Target, a radical SAM protein from the Terrabacteria group: MSDKGPKELDPRWTSQVTDEMKAEVAAKAVDGKITCPVLRKYAEDKGVAYKVAGAAADMQGIRVHNCDLGCF

Starting binder, an antibody Fv: VH: QVQLVQSGAEVKKPGASVKVSCKASGYTSLIYNMNWMRQAPGQGLEWMGWIALYSGETTYADKFQGRVTFTLDTSISTAYMELSRLRSDDTAVYYCAREEPLEPSAQTIAIWGQGTLVTVSS VL: DVVMTQSPLSLPVTLGQPASISCRSSQSLVDSDGDTELHWYLQKPGQSPQLLIYEASNRFSGVPDRFSGSGSGTDFTLKISRVEAEDVGVYYCMQDLQAPYTFGQGTKLEIK

In silico complex, binder last:
Amino acid sequence: MSDKGPKELDPRWTSQVTDEMKAEVAAKAVDGKITCPVLRKYAEDKGVAYKVAGAAADMQGIRVHNCDLGCF
Amino acid sequence: QVQLVQSGAEVKKPGASVKVSCKASGYTSLIYNMNWMRQAPGQGLEWMGWIALYSGETTYADKFQGRVTFTLDTSISTAYMELSRLRSDDTAVYYCAREEPLEPSAQTIAIWGQGTLVTVSS
Amino acid sequence: DVVMTQSPLSLPVTLGQPASISCRSSQSLVDSDGDTELHWYLQKPGQSPQLLIYEASNRFSGVPDRFSGSGSGTDFTLKISRVEAEDVGVYYCMQDLQAPYTFGQGTKLEIK
């Protein structure tokens, strides 16, 4: 999926992001970026929807890259 | 397994308020949103809104804005829905329902309470 | 608001025969990630709704394989290959792409 348009934060998903999730996602980022495979595995391991993990990155300005269609 | 157990049936007069409780038991997590729906007798389902279990943030359907309030008591794993200024057309079964993570990492409403009948009779 | 329209609203079926329920949305239910936010529920008599199919075509855990969902965009179908007595109830499609979340009117399946 190519990057398109601004990412609007969706309260449905941001409301489920905990401070712990923000810290854990930030710890996996390198130079303010995290790859889709890394973030997807985090979501699976944490037991949250991909959209929630994506929101955890988005809320902190962490760019998600190396994505296929339908990822975050 | 998470189970949602709701408070018992209520009979109210027009103009009153009702407060329905929804207690989560078994494995519980504060990261999912609790949704509220209602169903008038013989009718379909109507979404009322959700409350974030982690933050207390709420979203109400416009139809109920100003009359409904969702609250939490996290110390007893219980969500509440209060509907004020009741009318006879508020007679319905009220449900709490929680989202569940789904394979591979989708999420939608999957766990429902047993329902609470609220009868508003004039 | 997204309007969800089911047909038929009443579905009498002979035991062991197939059944098919249509759901149409007033706008596409595909989100920006390409996920289709259309789900099917069964409410058996006297019970709460239970999830059958999520994201148009995925069976929820424990749902028999005689249930299948298909469709995309605005036009969706739930099929039961062989109706059994325990399938009696009201079937609802629901979208949670955007608030307010909305349900179809329901399809009441009965054994005739």
């Amino acid at each position: 999926m190519s990057d398109k348009g601004p990412k609007e934060l969706d309260p449905r998903w941001t409301s489920q992001v905990t401070d712990e999730m923000k810290a854990e996602v930030a710890a996996k980022a390198v130079d303010g970026k995290i790859t889709c495979p890394v973030l997807r595995k985090y979501a699976e391991d944490k037991g949250v929807a991909y959209k929630v993990a994506g929101a955890a990155a988005d809320m902190q300005g962490i760019r998600v890259h190396n994505c296929d269609l339908g990822c975050f | 397994q998470v189970q949602l157990v709701q408070s018992g049936a209520e009979v109210k007069k027009p103009g009153a308020s009702v407060k329905v409780s929804c207690k989560a038991s078994g494995y519980t997590s504060l990261i999912y949103n609790m949704n509220w729906m209602r169903q008038a007798p013989g009718q379909g389902l109507e979404w009322m809104g959700w409350i974030a279990l982690y933050s207390g943030e709420t979203t109400y359907a416009d139809k109920f804005q100003g009359r409904v309030t969702f609250t939490l008591d996290t110390s007893i794993s219980t969500a509440y829905m209060e509907l004020s200024r009741l009318r006879s057309d508020d007679t319905a079964v009220y449900y709490c329902a929680r989202e569940e993570p789904l394979e591979p990492s989708a999420q939608t409403i999957a766990i429902w309470g047993q329902g609470t009948l609220v009868t508003v009779s004039s | 608001d997204v309007v969800m329209t089911q047909s038929p609203l009443s579905l009498p079926v002979t035991l062991g025969q197939p059944a098919s329920i249509s759901c149409r949305s007033s706008q596409s239910l595909v989100d920006s990630d390409g996920d289709t936010e259309l789900h099917w529920y069964l409410q058996k008599p006297g019970q709460s709704p239970q999830l059958l199919i999520y994201e148009a075509s995925n069976r929820f855990s424990g749902v028999p394989d005689r249930f299948s969902g298909s469709g995309s965009g605005t036009d969706f179908t739930l099929k039961i290959s062989r109706v059994e007595a325990e399938d009696v109830g009201v079937y609802y499609c629901m979208q949670d792409l955007q608030a307010p979340y909305t349900f179809g009117q329901g399809t009441k399946l009965e054994i005739k």

The site on the target runs from a largely helical stretch between Pro11 and Met21 to a second patch between Gly47 and Lys51. The antibody's heavy chain covers much of it, while acidic light-chain residues meet target Arg12 and Lys51. Binder residues are always marked heavy or light, and numbering is sequential along each chain. Every structure here is computed, and every verdict on binding is a prediction drawn from the modelled interface, not a measurement.

## Round 1: light Glu37

What happens with light E37Y, which replaces an acid in CDR-L1 with an aromatic ring?

Result: The mutation is predicted to strengthen binding and enters the working design. Light Glu37 only grazes target Lys51, and the tyrosine brushes Arg12 and Trp13 as well. Elsewhere, light Tyr101 settles against target Arg12, while heavy Asn33 loses its packing against Gln16. The benefit may be indirect, through a better fit around Arg12.

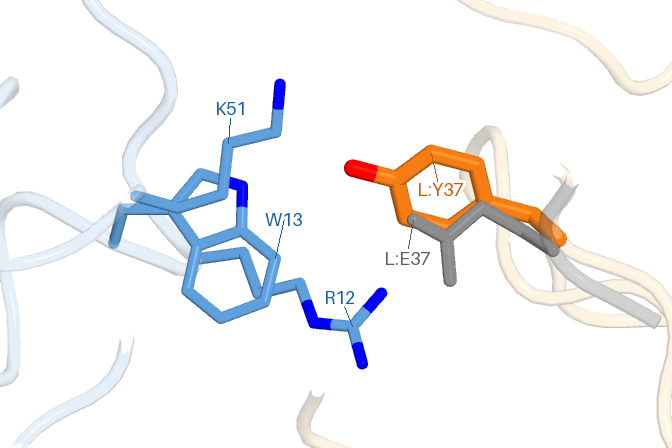
Light E37Y, with the old side chain in gray, the new one in orange, and target Arg12, Trp13 and Lys51 in blue. Each close-up shows one of several predicted models, with close polar atoms joined by dashes; the text follows the consensus of the predictions, so the two can differ.

## Round 2: heavy Gln107

How does heavy Q107V, a short hydrophobic replacement in CDR-H3, fare?

Result: By the model, this variant is far less likely to bind, and it is set aside. Heavy Gln107 lies against target Trp13 and hydrogen-bonds to Gln16, with a backbone hydrogen bond to Arg12. Valine has neither the reach nor the amide of glutamine, which may be why the variant has no reliable placement on the target.

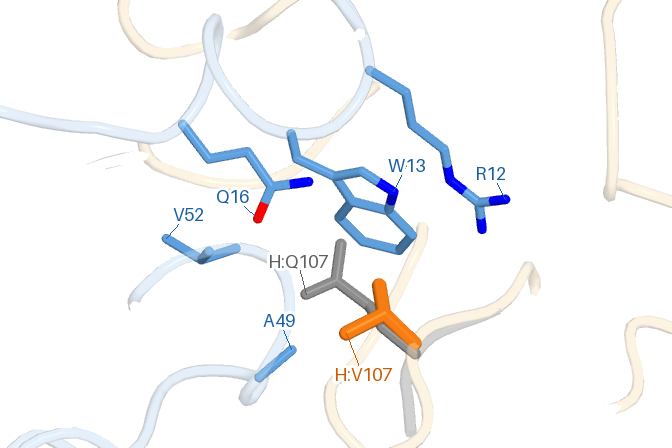
Heavy Q107V laid onto the earlier design's pose, beside target Arg12, Trp13, Gln16 and Ala49.

## Round 3: heavy Gln107

What about heavy Q107R, which puts a long, positive side chain there?

Result: Binding is predicted to weaken sharply, so glutamine stays. The model cannot settle on a complex, leaving no new contacts to inspect. Arginine can donate hydrogen bonds, but it would bring bulk and like charge near target Arg12. Together with valine, it suggests that this spot needs glutamine's particular size and neutral polarity.

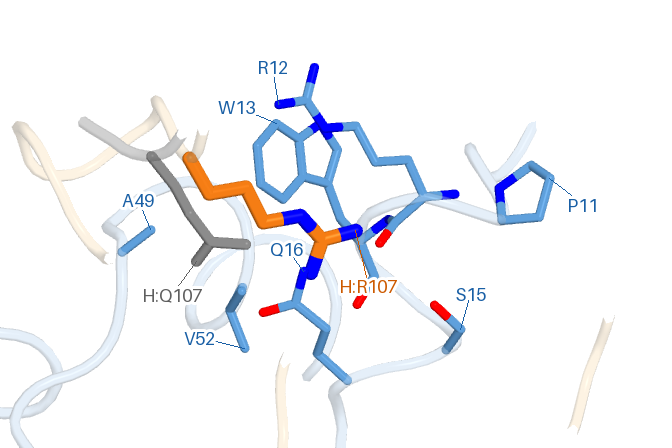
Heavy Q107R superimposed on the earlier design's pose, with target Arg12, Trp13, Ser15 and Gln16.

## Round 4: heavy Glu99

What does heavy E99D do by shortening an acid in CDR-H3?

Result: Predicted binding is about the same, and the working design keeps glutamate. Heavy Glu99 forms a salt bridge with target Arg12 and a hydrogen bond with Gln16, whereas aspartate scarcely reaches either. These direct bonds seem dispensable, perhaps because a negative charge remains nearby.

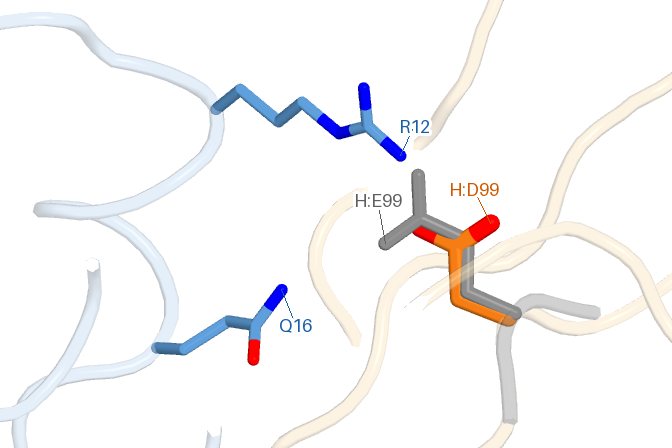
Heavy E99D with target Arg12 and Gln16.

## Round 5: heavy Ser55

How does the design respond to heavy S55R in CDR-H2?

Result: It is more likely to bind, by the model, and the mutation is carried forward. Heavy Ser55 makes only glancing contact with target Ser15. Arginine reaches target Asp19 and forms a salt bridge, which plausibly outweighs the cost of approaching the like charge of target Lys22.

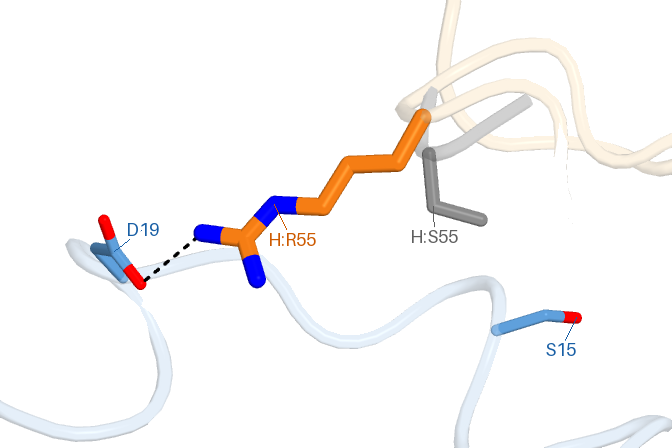
Heavy S55R with target Ser15 and Asp19.

## Round 6: heavy Glu57

What follows from heavy E57N, trading a CDR-H2 acid for a shorter, neutral amide?

Result: The mutation is predicted to weaken binding greatly and is dropped. Heavy Glu57 merely skims target Pro11 and Ser15, yet the asparagine variant yields no trustworthy complex. Such faint contacts do not explain so large a loss.

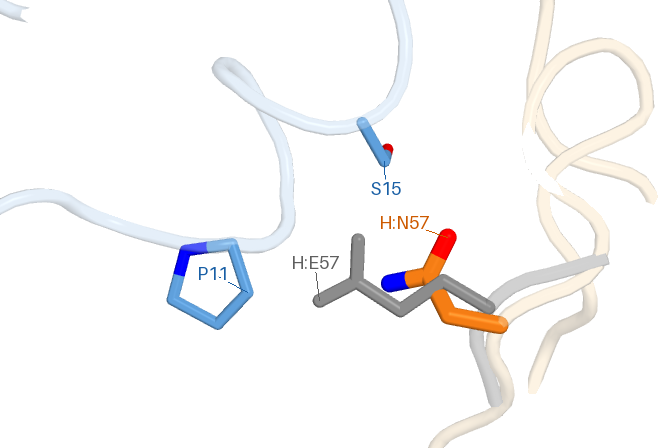
Heavy E57N near target Pro11 and Ser15.

## Round 7: heavy Leu53

What is the effect of heavy L53I, which moves a side-chain branch in CDR-H2?

Result: The model finds this variant less likely to bind, so leucine remains. Neither residue holds a lasting contact with the target. However, nearby heavy Arg55 gives up its salt bridge to target Asp19, instead resting against Ser15 and hydrogen-bonding to the Val17 backbone. Branching closer to the main chain may shift the loop enough to redirect that arginine.

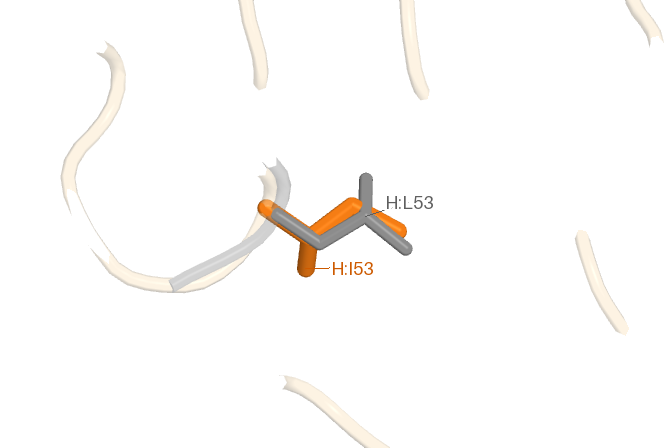
Heavy L53I, with no target residue close enough to be drawn.

## Round 8: light Asp33

How does light D33F, from acid to aromatic in CDR-L1, turn out?

Result: A steep fall in binding is predicted, and the working design is unchanged. Light Asp33 forms a salt bridge with target Lys51 and sits against Gly70 and Phe72. Phenylalanine cannot pair with lysine, but with no dependable model of the new complex, the cause of the loss is uncertain.

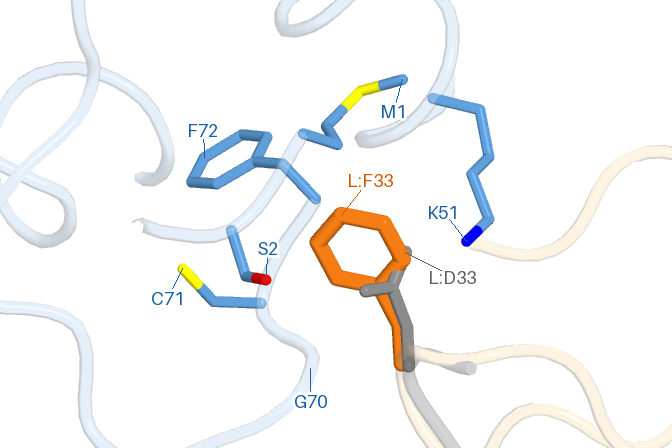
Light D33F laid onto the earlier design's pose, near target Lys51, Gly70, Cys71 and Phe72.

## Round 9: heavy Tyr54

What comes of enlarging a CDR-H2 ring with heavy Y54W?

Result: Tryptophan is predicted to weaken binding and is not kept. Heavy Tyr54 lies along target Val17 and Thr18 and hydrogen-bonds to the Asp19 backbone. Tryptophan retains only the Thr18 contact, suggesting that tyrosine's shape and hydroxyl suit this stretch better than a broader ring does.

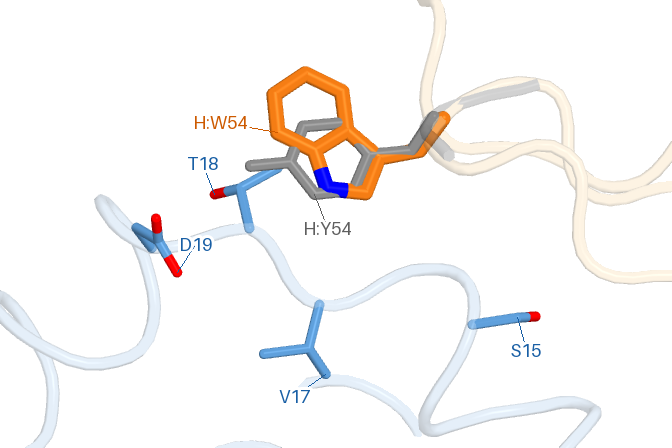
Heavy Y54W with target Ser15, Val17, Thr18 and Asp19.

## Round 10: light Asp33

What if light D33S makes this CDR-L1 residue small and neutral?

Result: By the model, the variant is about as likely to bind, and aspartate stays. Serine replaces the salt bridge to target Lys51 with a hydrogen bond, preserves the packing against Gly70 and Phe72, and adds a hydrogen bond to the Phe72 backbone. A negative charge appears unnecessary here.

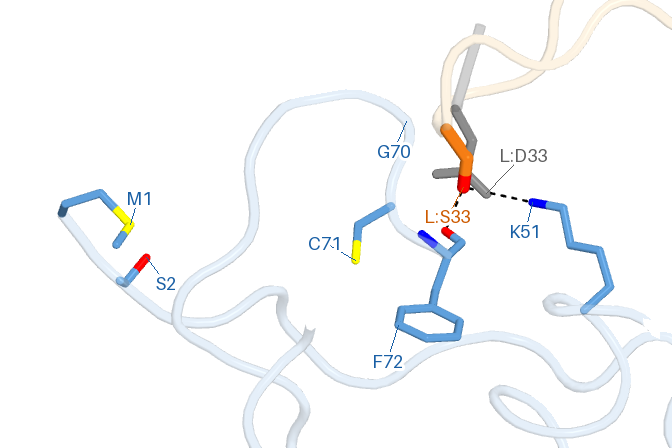
Light D33S with target Lys51, Gly70, Cys71 and Phe72.

## Round 11: heavy Ile31

How does heavy I31N, from hydrophobic to polar in CDR-H1, compare?

Result: The prediction hardly moves, so isoleucine is retained. Heavy Ile31 rests against target Met21. Asparagine instead meets target Gln16 and hydrogen-bonds to its backbone, apparently an even exchange.

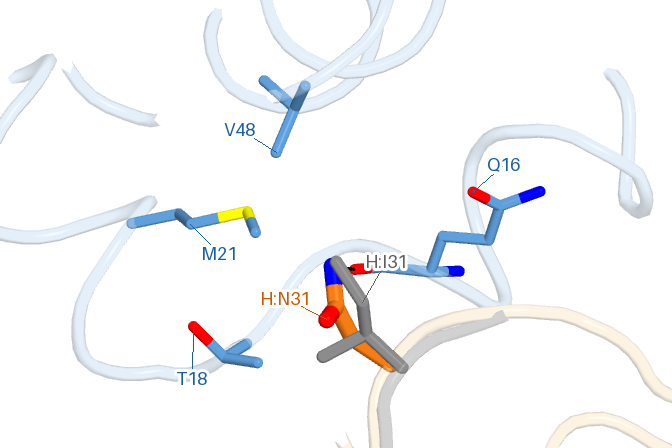
Heavy I31N among target Gln16, Thr18, Met21 and Val48.

## Round 12: light Asp96

What happens when light D96S turns a CDR-L3 acid into serine?

Result: The design becomes far less likely to bind, by the model, and the mutation is discarded. Light Asp96 engages target Arg12 through a salt bridge, close packing and a backbone hydrogen bond. With serine, no convincing bound arrangement emerges. The same substitution is tolerated at light position 33, so an acid's value seems to depend on its partner and surroundings.

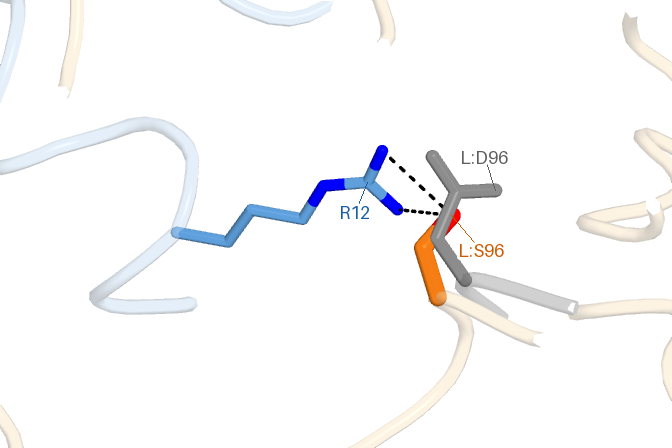
Light D96S beside target Arg12.

## Round 13: heavy Pro101

What does heavy P101L do by replacing a CDR-H3 proline with leucine?

Result: It is predicted to strengthen binding greatly and joins the working design. Heavy Pro101 hardly reaches target Gly47, whereas leucine nestles against Val48 and Ala49. Heavy Pro104 now meets target Glu44 and Tyr50, and takes over the main-chain hydrogen bond to Tyr50 from heavy Ser105. Packing is lost between heavy Ser105 and target Ala49, and between light Asp33 and target Gly70. The gain probably reflects both the covering of a hydrophobic patch and the loop's freedom to resettle without this proline.

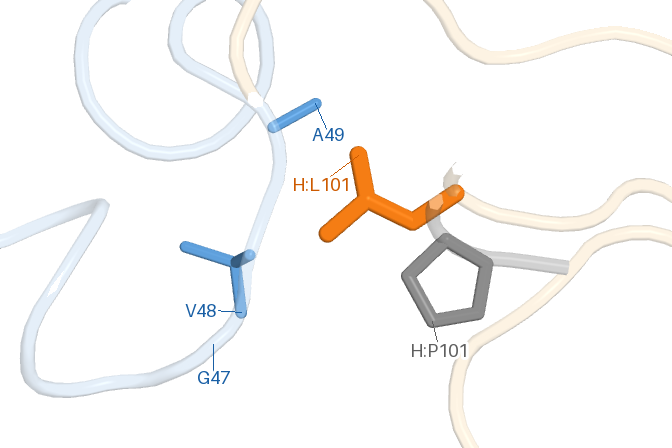
Heavy P101L with target Gly47, Val48 and Ala49.

## Round 14: heavy Ser105

How does heavy S105Y, adding a ring in the same loop, fare?

Result: Weaker binding is predicted, and serine stays. Heavy Ser105 touches target Tyr50. Tyrosine lies against both Glu44 and Tyr50 and makes a main-chain hydrogen bond to the latter, but heavy Pro104 loses those very contacts. The larger residue seems to displace a neighbour that serves this surface better.

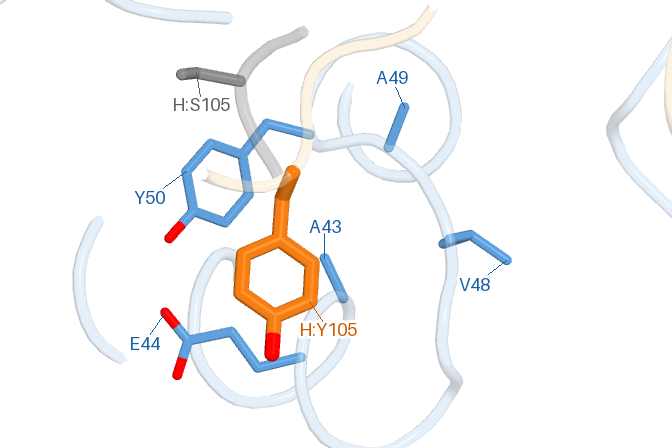
Heavy S105Y with target Glu44, Val48, Ala49 and Tyr50.

## Round 15: heavy Ile31

What is the effect of heavy I31L, a swap between isomers in CDR-H1?

Result: Leucine leaves the design less likely to bind, by the model, and is not adopted. Both side chains sit against target Met21, so the contacts do not account for the difference. Since asparagine is tolerated here, hydrophobicity alone is a poor guide.

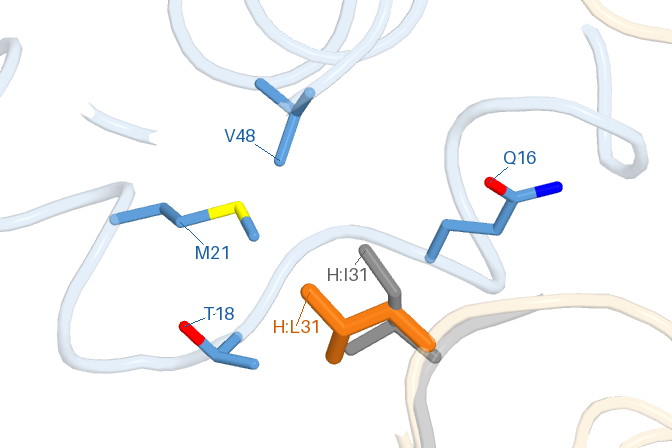
Heavy I31L among target Gln16, Thr18, Met21 and Val48.

## Round 16: heavy Asn33

What follows when heavy N33D converts a CDR-H1 amide into an acid?

Result: The change is predicted to weaken binding, so asparagine remains. Heavy Asn33 hydrogen-bonds to target Ser15 and the Arg12 backbone, and leans on Gln16. Aspartate keeps only the Ser15 bond. A likely reason is that its side chain cannot donate a hydrogen bond to a backbone carbonyl, as an amide can.

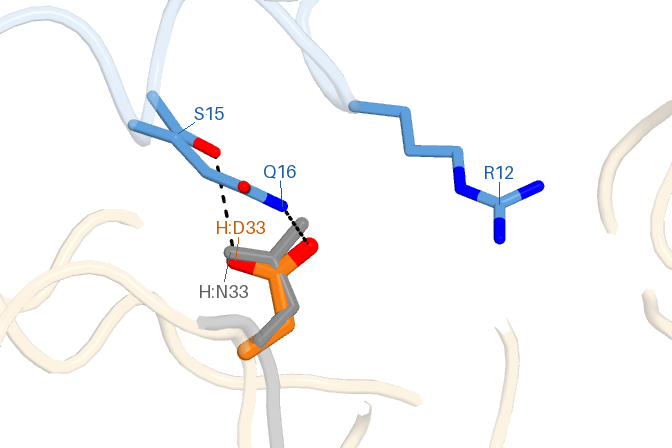
Heavy N33D with target Arg12, Ser15 and Gln16.

## Round 17: light Asp33

How does light D33W, placing the largest aromatic side chain in CDR-L1, turn out?

Result: Predicted binding holds roughly level, and the working design keeps aspartate. The salt bridge to target Lys51 disappears, but tryptophan finds target Cys36 and light Tyr37 gains a hydrogen bond to Lys51, which may compensate. Neither bulk nor lost charge alone therefore seems to explain the phenylalanine result, although that variant lacks heavy P101L.

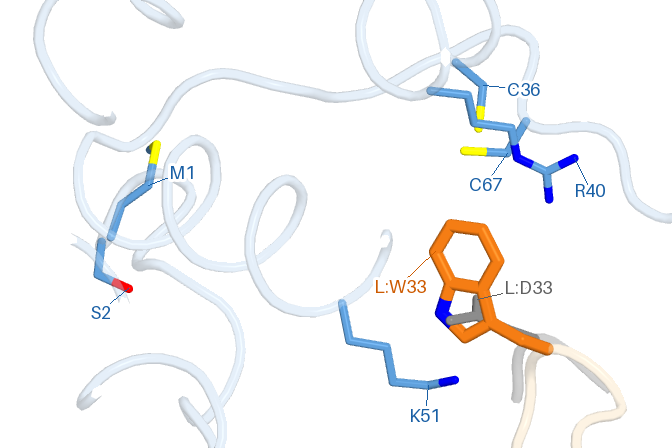
Light D33W with target Cys36, Arg40, Lys51 and Cys67.

## The final design

The best design combines light E37Y + heavy S55R + heavy P101L. By the model, it is far more likely to bind than the start, and its interface is predicted with confidence.

Final sequence: VH: QVQLVQSGAEVKKPGASVKVSCKASGYTSLIYNMNWMRQAPGQGLEWMGWIALYRGETTYADKFQGRVTFTLDTSISTAYMELSRLRSDDTAVYYCAREELLEPSAQTIAIWGQGTLVTVSS VL: DVVMTQSPLSLPVTLGQPASISCRSSQSLVDSDGDTYLHWYLQKPGQSPQLLIYEASNRFSGVPDRFSGSGSGTDFTLKISRVEAEDVGVYYCMQDLQAPYTFGQGTKLEIK

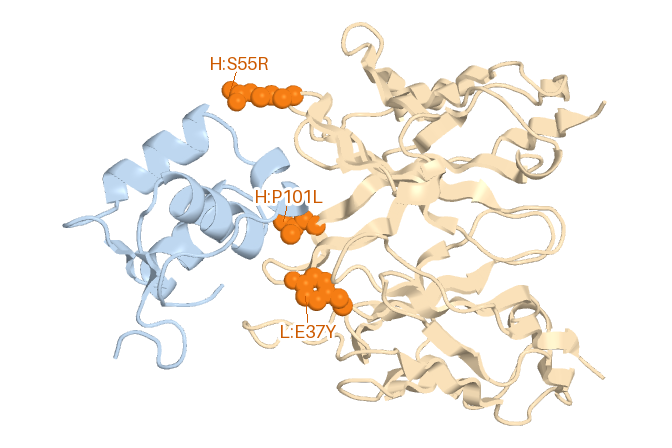
The whole final complex, with the target in pale blue, the binder in pale orange and the side chains that differ from the start as orange spheres.

## What does this target want from a binder?

The predictions favor a closely fitted polar setting for target Arg12 through Gln16: an acid at light 96, glutamine at heavy 107 and a hydrogen-bond-donating amide at heavy 33. Tyrosine is preferred to glutamate at light 37, while either acid serves at heavy 99. Farther along, they favor tyrosine at heavy 54 against target Val17 and Thr18, and arginine at heavy 55 to reach Asp19.

At the second patch, the model prefers leucine at heavy 101 over target Val48 and Ala49, with a small residue at heavy 105 leaving heavy Pro104 against Tyr50. Light-chain acids surround target Lys51, though light 33 can give up its charge for serine or tryptophan.

The largest predicted losses, and so the changes most worth avoiding, come from valine or arginine at heavy 107, serine at light 96, asparagine in place of heavy Glu57, and phenylalanine at light 33. The predictions also discourage extra bulk at heavy 54 or 105, an acid at heavy 33, and even swaps between leucine and isoleucine at heavy 31 and 53.